# Notebook: a nanobody on the helix and strand face of UBE2C

## The surface under the binder

The nanobody covers a face of its target where a helix near the start of the chain runs beside the edge of a β-sheet. The helix offers greasy side chains flanked by basic ones, and the strand next to it carries an exposed aromatic ring. A loop with acidic residues follows that strand, and more basic residues lie on the strands beyond.

The target is ubiquitin-conjugating enzyme E2 C (UBE2C), which works with the anaphase-promoting complex to attach ubiquitin to cell-cycle proteins. Everything said here about structure or binding is computed; none of it has been measured.

Target sequence: MASQNRDPAAASVAAARKGAEPSRGAARGPVGKRLQQELMTLVMSGDKGISAFPESDNLFKWVGTIHGAAGTVYEDLRYKLSLEFPSGYPYNAPTVKFLTPCYHPNVDTQGNICLDILKNKWSALYDVRTILLSIQSLLGEPNTDSPLNTHAAELWKNPTAFKKYLQETYSKQVSSQDP

Starting nanobody sequence: QVQLVESGGGLVQAGGSLRLSCAVSGRTDGLAYMGWFRQAPGKEREFVAGIFWSSGSAYVADSAKGRFTISRDNAKNSVYLQMDSLKPEDTALYYCAAVFLRRTSSGTPYVDEVYWGQGTQVTVSS

Predicted starting complex, target first:
Amino acid sequence: MASQNRDPAAASVAAARKGAEPSRGAARGPVGKRLQQELMTLVMSGDKGISAFPESDNLFKWVGTIHGAAGTVYEDLRYKLSLEFPSGYPYNAPTVKFLTPCYHPNVDTQGNICLDILKNKWSALYDVRTILLSIQSLLGEPNTDSPLNTHAAELWKNPTAFKKYLQETYSKQVSSQDP
Amino acid sequence: QVQLVESGGGLVQAGGSLRLSCAVSGRTDGLAYMGWFRQAPGKEREFVAGIFWSSGSAYVADSAKGRFTISRDNAKNSVYLQMDSLKPEDTALYYCAAVFLRRTSSGTPYVDEVYWGQGTQVTVSS
């Protein structure tokens, strides 16, 4: 008498929605509604050191901008980032990478970012605004105990030398002209 | 300089219709998104409807879904909000906003500016 019916169709529907690149129709589903609300939060908040917008009107892929905070060695520098949202968002973290080369202890040459809220401490309560503010904070407060860039982590011990090297590499690697 | 001018607000009886317009002048390069927001007395400003400029993809808040339609006219740099089946709860000051992008030399877009209009009053009487 203990047998139970299991509906495999519910499992297959869930599996079909786990694709990496959601369609335009998915933009009208719960994930798309959430991302649209997050865009409006950025528009209404007006935070001056951060911004982001969907690339080519694709709610699941955005380009973000972060300015280095005043009082840090990154002051006056500007960085572009890509944000890619999986179909399981917000329960799965977005993939966030620097598009602008960033010399920093927690950023590698591929633009990958070592930040716990993007990995094992991700929370569905975080949003794009929180992500961008957290990365902006990371620029001025690196974790030098487990760096992705050991050269940067070592040089961080000498802020004057770090700033000089940072400015030189930024000038060489980044077209910083703002048309 | 960029200006957003809203029009079309007014007093209407419940169940009636209004059409809001917002025209952008002073800049047309980089326009990426236009949206309508509203603020009722004692409440925070909230999103009503928005449209991506290039694709024309539109989004309407749940409170207005099925009653409001957003559209655009690329030639006039204008966005419209058709409001049908109006309710007293729709009474608010309605603002338009425009998001402008700029591109780096490598072609990467970024938000340049967000501009806001001064607002147009919509009052729905019972």

Numbering runs sequentially along each chain, so it does not follow the usual antibody schemes.

In the starting model, target Phe53 is the crowded spot: binder Ala32 and Tyr33 from CDR1, Phe52 from CDR2, and Val99, Leu101 and Val111 from CDR3 all touch it. Binder Phe37, Phe47 and Trp116, from the framework, lie along the target helix at Gln36, Met40, Val43 and Met44. At the rim, binder Ser55 hydrogen-bonds to target Asp57, and binder Asp62 forms a salt bridge with target Lys33.

## CDR3 over the strand

Round 1 is valine 99 to isoleucine. Val99 sits in CDR3 with its side chain against target Phe53. The substitution ranks far better, and isoleucine 99 enters the working design. Ile99 still meets Phe53, while nearby Pro109 now touches target Glu55 and Val111 reaches target Ala52. The extra carbon probably fills the greasy contact more fully, though the contacts alone do not account for so large a gain.

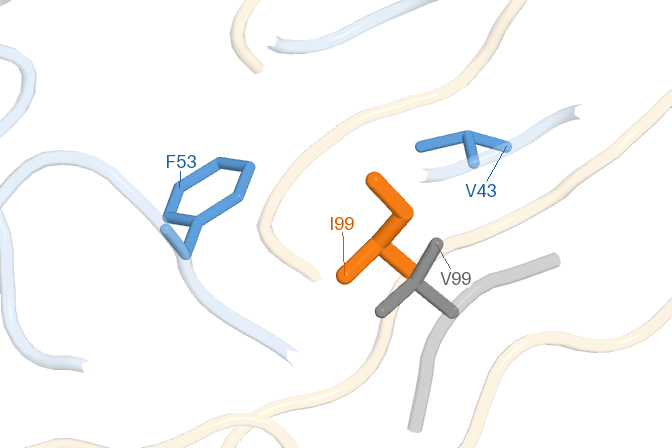
Close-up of valine 99 to isoleucine with target Val43 and Phe53; the old side chain is gray, the new one orange and the target's residues blue. These views use one predicted model apiece and draw its polar contacts as dashes; only those that persist from model to model count as bonds in the text.

Round 2 is valine 111 to glycine, further along the same loop. Val111 touches target Ser51, Ala52 and Phe53. The variant ranks worse, so valine stays. Gly111 has only a faint contact with Ser51 and Thr65, and the modelled pose shifts. Binder Tyr110 picks up a backbone hydrogen bond to target Thr65 and a contact with Arg78, but Thr108 loses target Val63 and Pro109 loses Glu55. The likely reason is the missing side chain, which leaves the strand less well covered.

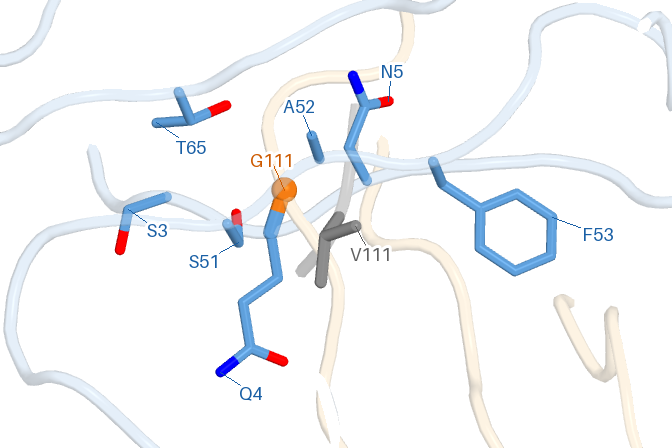
Close-up of valine 111 to glycine with target Ser3, Gln4, Asn5, Ser51, Ala52, Phe53 and Thr65.

## CDR1 between helix and strand

Round 3 is tyrosine 33 to alanine. In the working design Tyr33 bridges two elements of the target, lying against Met40 on the helix and Phe53 on the strand. The result ranks far worse, and tyrosine is kept. Ala33 reaches only Phe53, the pose shifts, and binder Ser55 loses both of its hydrogen bonds to target Asp57. Alanine is probably too small to span the gap that the aromatic ring fills.

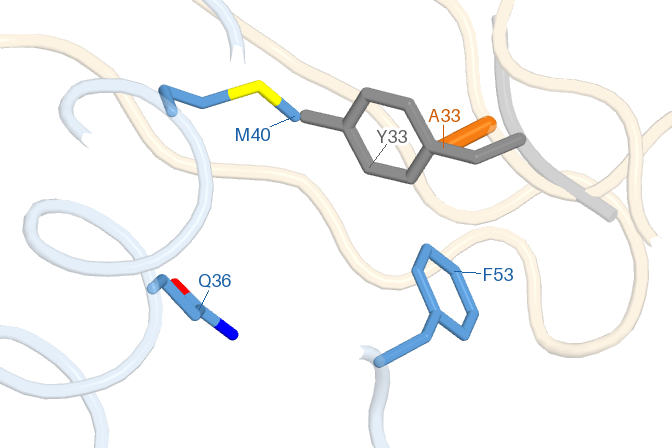
Close-up of tyrosine 33 to alanine with target Gln36, Met40 and Phe53.

## The CDR3 tip and a return to CDR1

Round 4 is threonine 108 to arginine. Thr108 is near the tip of CDR3, where it touches target Val63. This one ranks better, and arginine 108 joins isoleucine 99 in the working design. Arg108 forms a salt bridge with target Glu55, keeps Val63 and adds Leu99. There is a cost in CDR2, where Phe52 loses target Pro54 and Asp57 and Ser55 loses its backbone hydrogen bond to Asp57. The opposite charge of Glu55 is the plainest explanation for the gain.

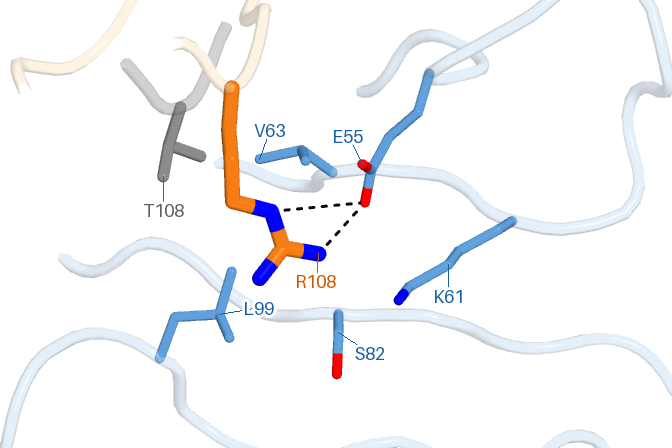
Close-up of threonine 108 to arginine with target Glu55, Lys61, Val63, Ser82 and Leu99.

Round 5 repeats tyrosine 33 to alanine, now in the presence of Arg108. Here Tyr33 also hydrogen-bonds to target Gln36, besides touching Met40 and Phe53. Again the variant ranks far worse and is dropped. This time the model does not settle on a pose that can be trusted, so there are no new contacts to read. Losing a large aromatic side chain with a polar end is the probable cause, as it was on the earlier background.

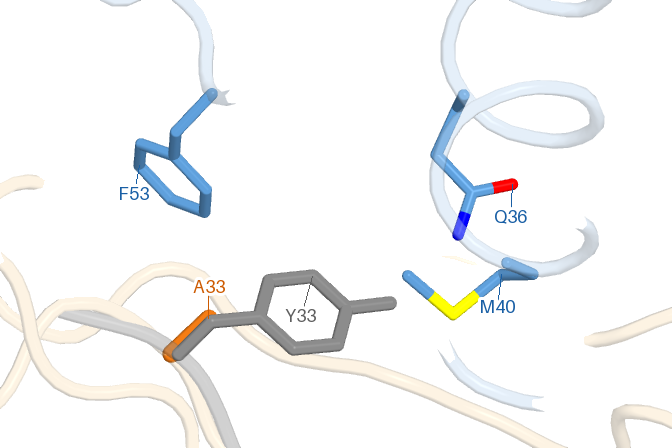
Close-up of tyrosine 33 to alanine, the variant laid onto the earlier design's pose, with target Gln36, Met40 and Phe53.

Round 6 is tyrosine 110 to arginine. Tyr110 lies against target Lys80, on a basic stretch of the sheet. The two designs rank about the same, and the working design keeps tyrosine. Arg110 rests along target Arg78 with the two positive charges close together. Binder Thr104 gains a hydrogen bond to Lys80, Phe52 regains Pro54 and Tyr59 gains target Leu59, while Val111 loses Phe53. The charge clash may be offset by these gains, but the contacts do not settle it.

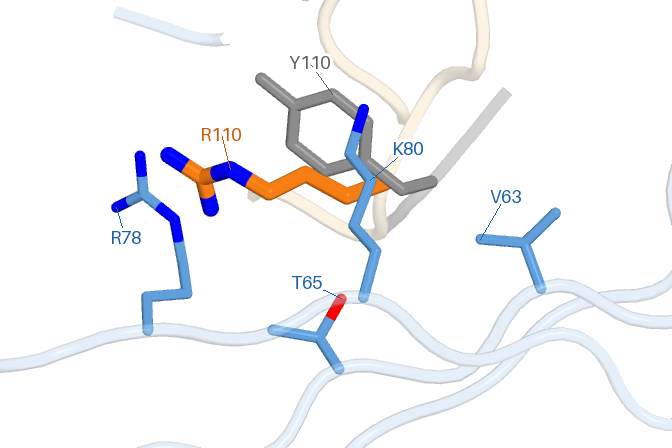
Close-up of tyrosine 110 to arginine with target Val63, Thr65, Arg78 and Lys80.

Round 7 is valine 111 to phenylalanine, at the position where glycine was tried. Val111 still touches target Ser51, Ala52 and Phe53. The larger residue ranks far worse and is not carried forward. Phe111 keeps Ser51 and Phe53, makes a backbone hydrogen bond to Ser51, and gives up Ala52; binder Val114 gains target Val43. The listed contacts look respectable and do not explain the fall. Excess bulk is a reasonable guess.

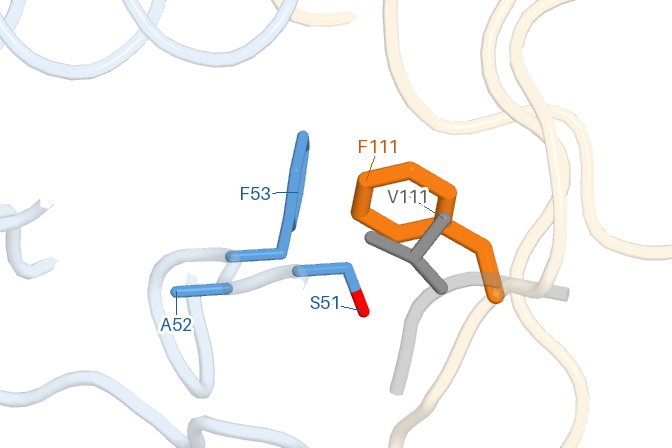
Close-up of valine 111 to phenylalanine with target Ser51, Ala52 and Phe53.

Round 8 is alanine 32 to tryptophan. Ala32 is Tyr33's neighbor in CDR1, a small side chain set against target Phe53. The exchange ranks far worse, and alanine remains. No dependable pose emerges, so where the tryptophan would go is unknown. The jump from one of the smallest side chains to the largest suggests there is too little room.

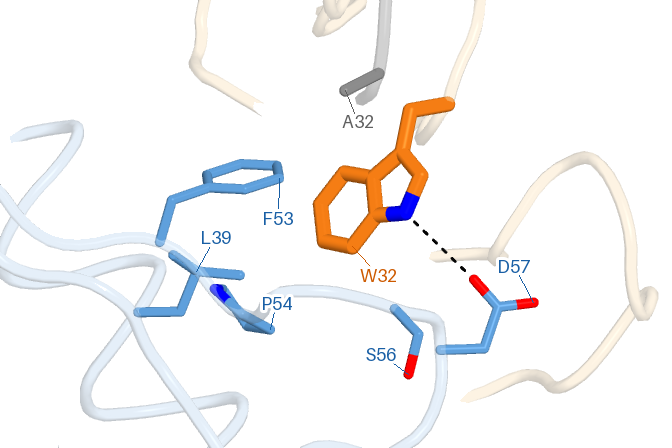
Close-up of alanine 32 to tryptophan with target Leu39, Phe53, Pro54, Ser56 and Asp57.

Round 9 makes two substitutions together: proline 109 to serine and valine 111 to lysine. Pro109 touches target Glu55, and Val111 touches Ser51, Ala52 and Phe53. The pair ranks far worse, and neither change is kept. Ser109 hydrogen-bonds to target Arg78, but Lys111 finds no lasting partner. The pose shifts: Arg108 loses its salt bridge with Glu55 and its contact with Leu99, and Tyr110 loses Lys80, though Phe52 and Ser55 recover contacts around Asp57. A charged lysine in place of a greasy valine may be part of the problem, but this round cannot divide the blame.

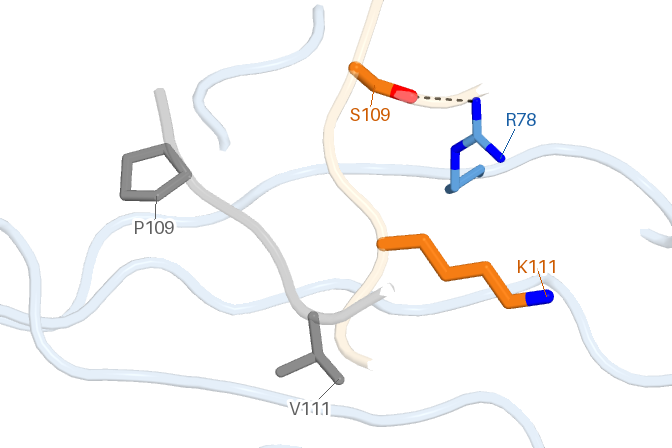
Close-up of proline 109 to serine and valine 111 to lysine, the old binder laid onto the new pose, with target Arg78.

Round 10 is tyrosine 33 to valine. The tyrosine has the same partners as before: a hydrogen bond to target Gln36 and contacts with Met40 and Phe53. Valine ranks far worse, and tyrosine stays in place. As with alanine on this background, no reliable pose results. Valine is greasy but lacks both the ring and the hydroxyl group, so greasiness alone does not seem to be enough here.

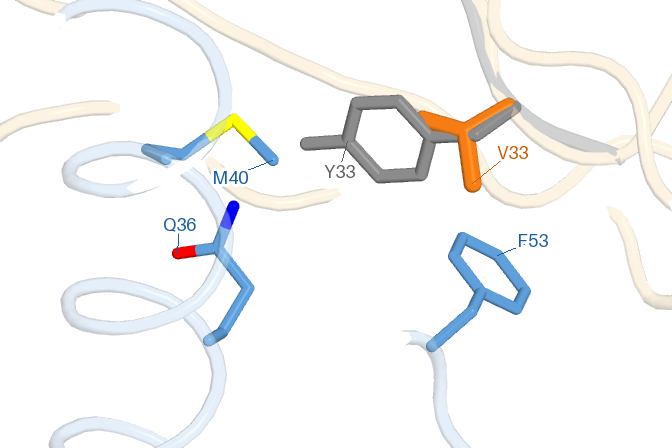
Close-up of tyrosine 33 to valine, the variant laid onto the earlier design's pose, with target Gln36, Met40 and Phe53.

## The length of CDR3

Round 11 is arginine 108 to asparagine, which tests the side chain brought in earlier. Arg108 holds its salt bridge with target Glu55 and touches Val63 and Leu99. Asparagine ranks far worse, and arginine is retained. Asn108 rests on target Lys80 instead. Phe52 and Ser55 recover contacts with the 54–57 stretch of the target, yet that does not rescue the design. Asparagine is shorter and uncharged, so it cannot replace the salt bridge, which probably matters here.

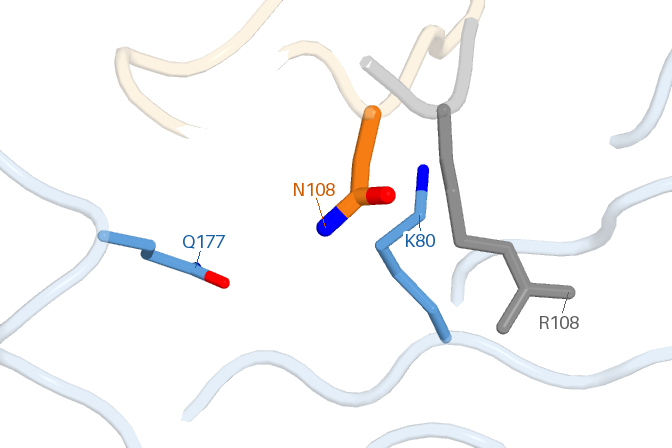
Close-up of arginine 108 to asparagine, the old binder laid onto the new pose, with target Lys80 and Gln177.

Round 12 is leucine 101 to asparagine. Leu101 sits against target Phe53. The polar version ranks far worse, and leucine is kept. Asn101 still touches Phe53, but the pose shifts: Phe47 loses target Gln36, Phe52 loses Leu59, and Arg108 loses its salt bridge. A polar amide is probably a poor companion for an aromatic ring in such greasy surroundings.

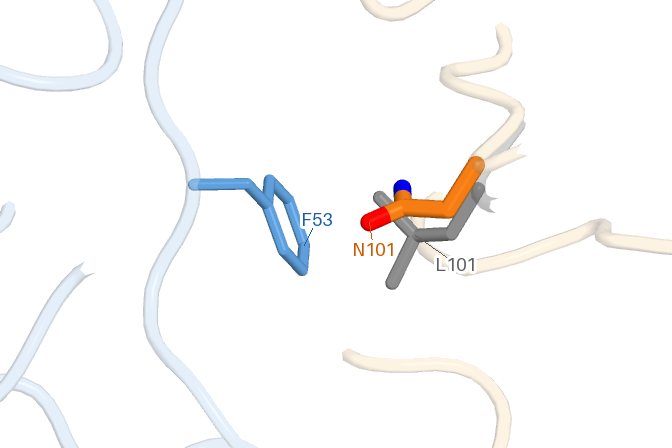
Close-up of leucine 101 to asparagine with target Phe53.

Round 13 is tyrosine 110 to asparagine. Tyr110 touches target Lys80, as it did when arginine was tried. Once more the ranking is about the same, and tyrosine stays by default. Asn110 keeps Lys80. Around it, Arg108 loses its salt bridge and Val111 loses Ala52 and Phe53, while Phe52 gains Pro54 and Tyr59 gains Leu59. Position 110 appears tolerant, perhaps because it faces a polar, charged edge. The contacts do not show why losing the salt bridge costs nothing here.

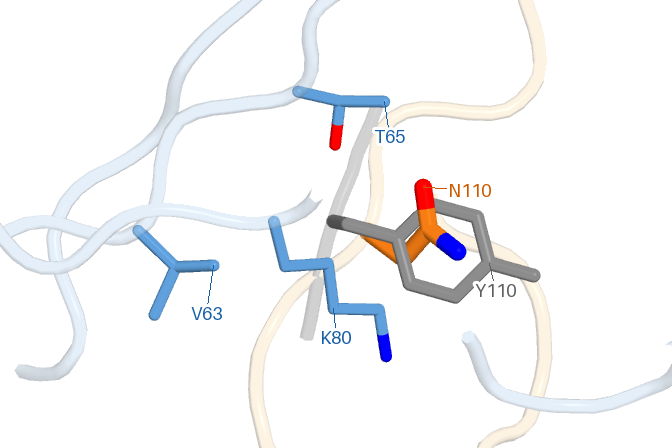
Close-up of tyrosine 110 to asparagine with target Val63, Thr65 and Lys80.

## CDR2 and the ends of the helix and strand

Round 14 again pairs two substitutions: serine 54 to arginine in CDR2 and proline 109 to aspartate in CDR3. Ser54 has no lasting contact with the target, and Pro109 touches Glu55. Together they rank better, and both enter the working design beside Ile99 and Arg108. Arg54 lies against target Ser56, while Asp109 only grazes Val63. Phe52 regains Pro54 and Asp57 but loses Leu59, and Ser55 regains its backbone hydrogen bond to Asp57. The longer reach of Arg54 may help, but the two changes were never separated, so the credit stays shared.

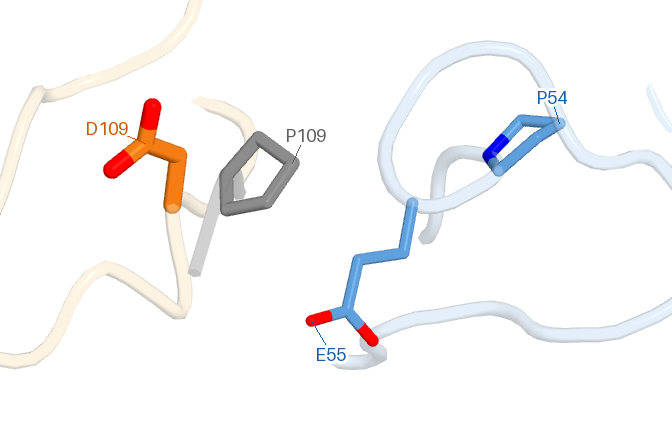
Close-up of proline 109 to aspartate with target Pro54 and Glu55.

Round 15 is tyrosine 59 to arginine, at the end of CDR2. The side chain of Tyr59 hydrogen-bonds to the backbone of target Ala27 and touches Gln36 and Leu59. Arginine ranks far worse, and tyrosine is kept. Arg59 holds on to Gln36 but sits close to target Arg28, and binder Ala58 loses its backbone hydrogen bond to that same residue. Repulsion between the two positive charges is a likely contributor.

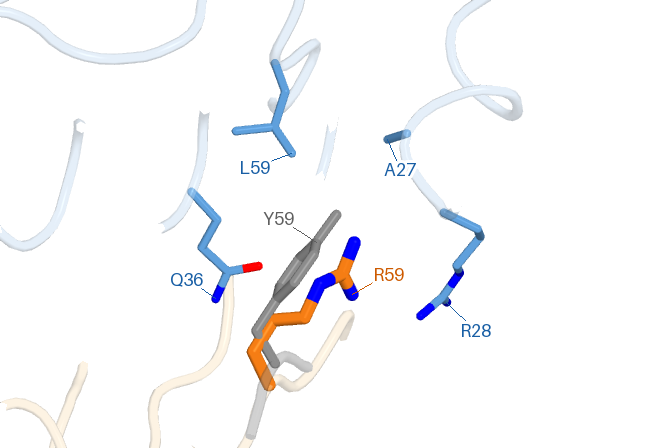
Close-up of tyrosine 59 to arginine with target Ala27, Arg28, Gln36 and Leu59.

## The outer edge of CDR3

Round 16 is threonine 104 to arginine. Thr104 makes only slight contact with target Lys80 and Asp178. The change ranks about the same, and threonine stays. Arg104 settles against target Pro179, and Arg108 regains Val63. This is the rim of the interface, where a new contact may simply add little.

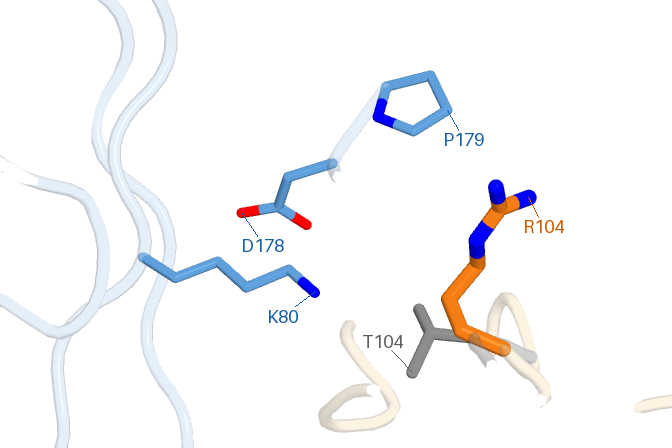
Close-up of threonine 104 to arginine with target Lys80, Asp178 and Pro179.

## The design that stands

The overall best is the working design from round 14, carrying isoleucine 99, arginine 108, arginine 54 and aspartate 109. It ranks far better than the start, and its modelled interface is confident.

Final nanobody sequence: QVQLVESGGGLVQAGGSLRLSCAVSGRTDGLAYMGWFRQAPGKEREFVAGIFWRSGSAYVADSAKGRFTISRDNAKNSVYLQMDSLKPEDTALYYCAAIFLRRTSSGRDYVDEVYWGQGTQVTVSS

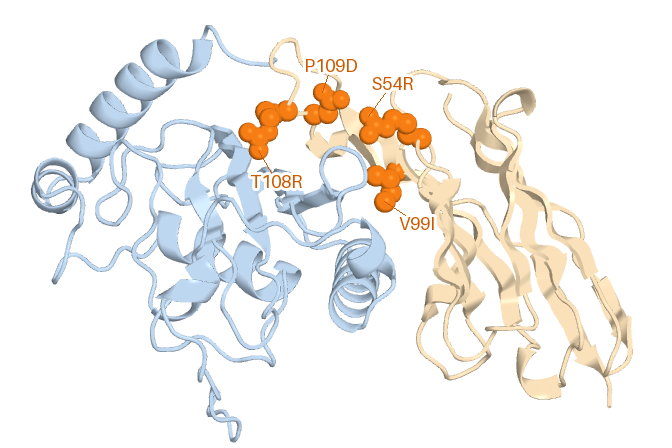
The whole final complex, target pale blue and binder pale orange, with the side chains that differ from the start as orange spheres.

## What this target wants from a binder

The predictions favor a greasy, closely fitted center around target Phe53. Position 99 does better with isoleucine than valine, and position 101 favors leucine over asparagine. Position 111 favors valine: glycine and phenylalanine each rank lower, and lysine does so in company with another change. Position 32 favors a small alanine over tryptophan.

Between that center and the helix, position 33 calls for tyrosine, which can meet Gln36, Met40 and Phe53; neither alanine nor valine replaces it. Tyrosine also suits position 59, near Ala27 and Gln36, where an arginine would face the target's Arg28.

Arginine is favored at position 108, opposite Glu55, over both threonine and asparagine, although the salt bridge can vanish from a model without a change in rank. Arginine 54 with aspartate 109 is favored only as a pair. Positions 104 and 110 tolerate the changes tried, so they are poor places to expect large gains. The things to avoid are polar or badly sized side chains near Phe53, and added positive charge beside Arg28.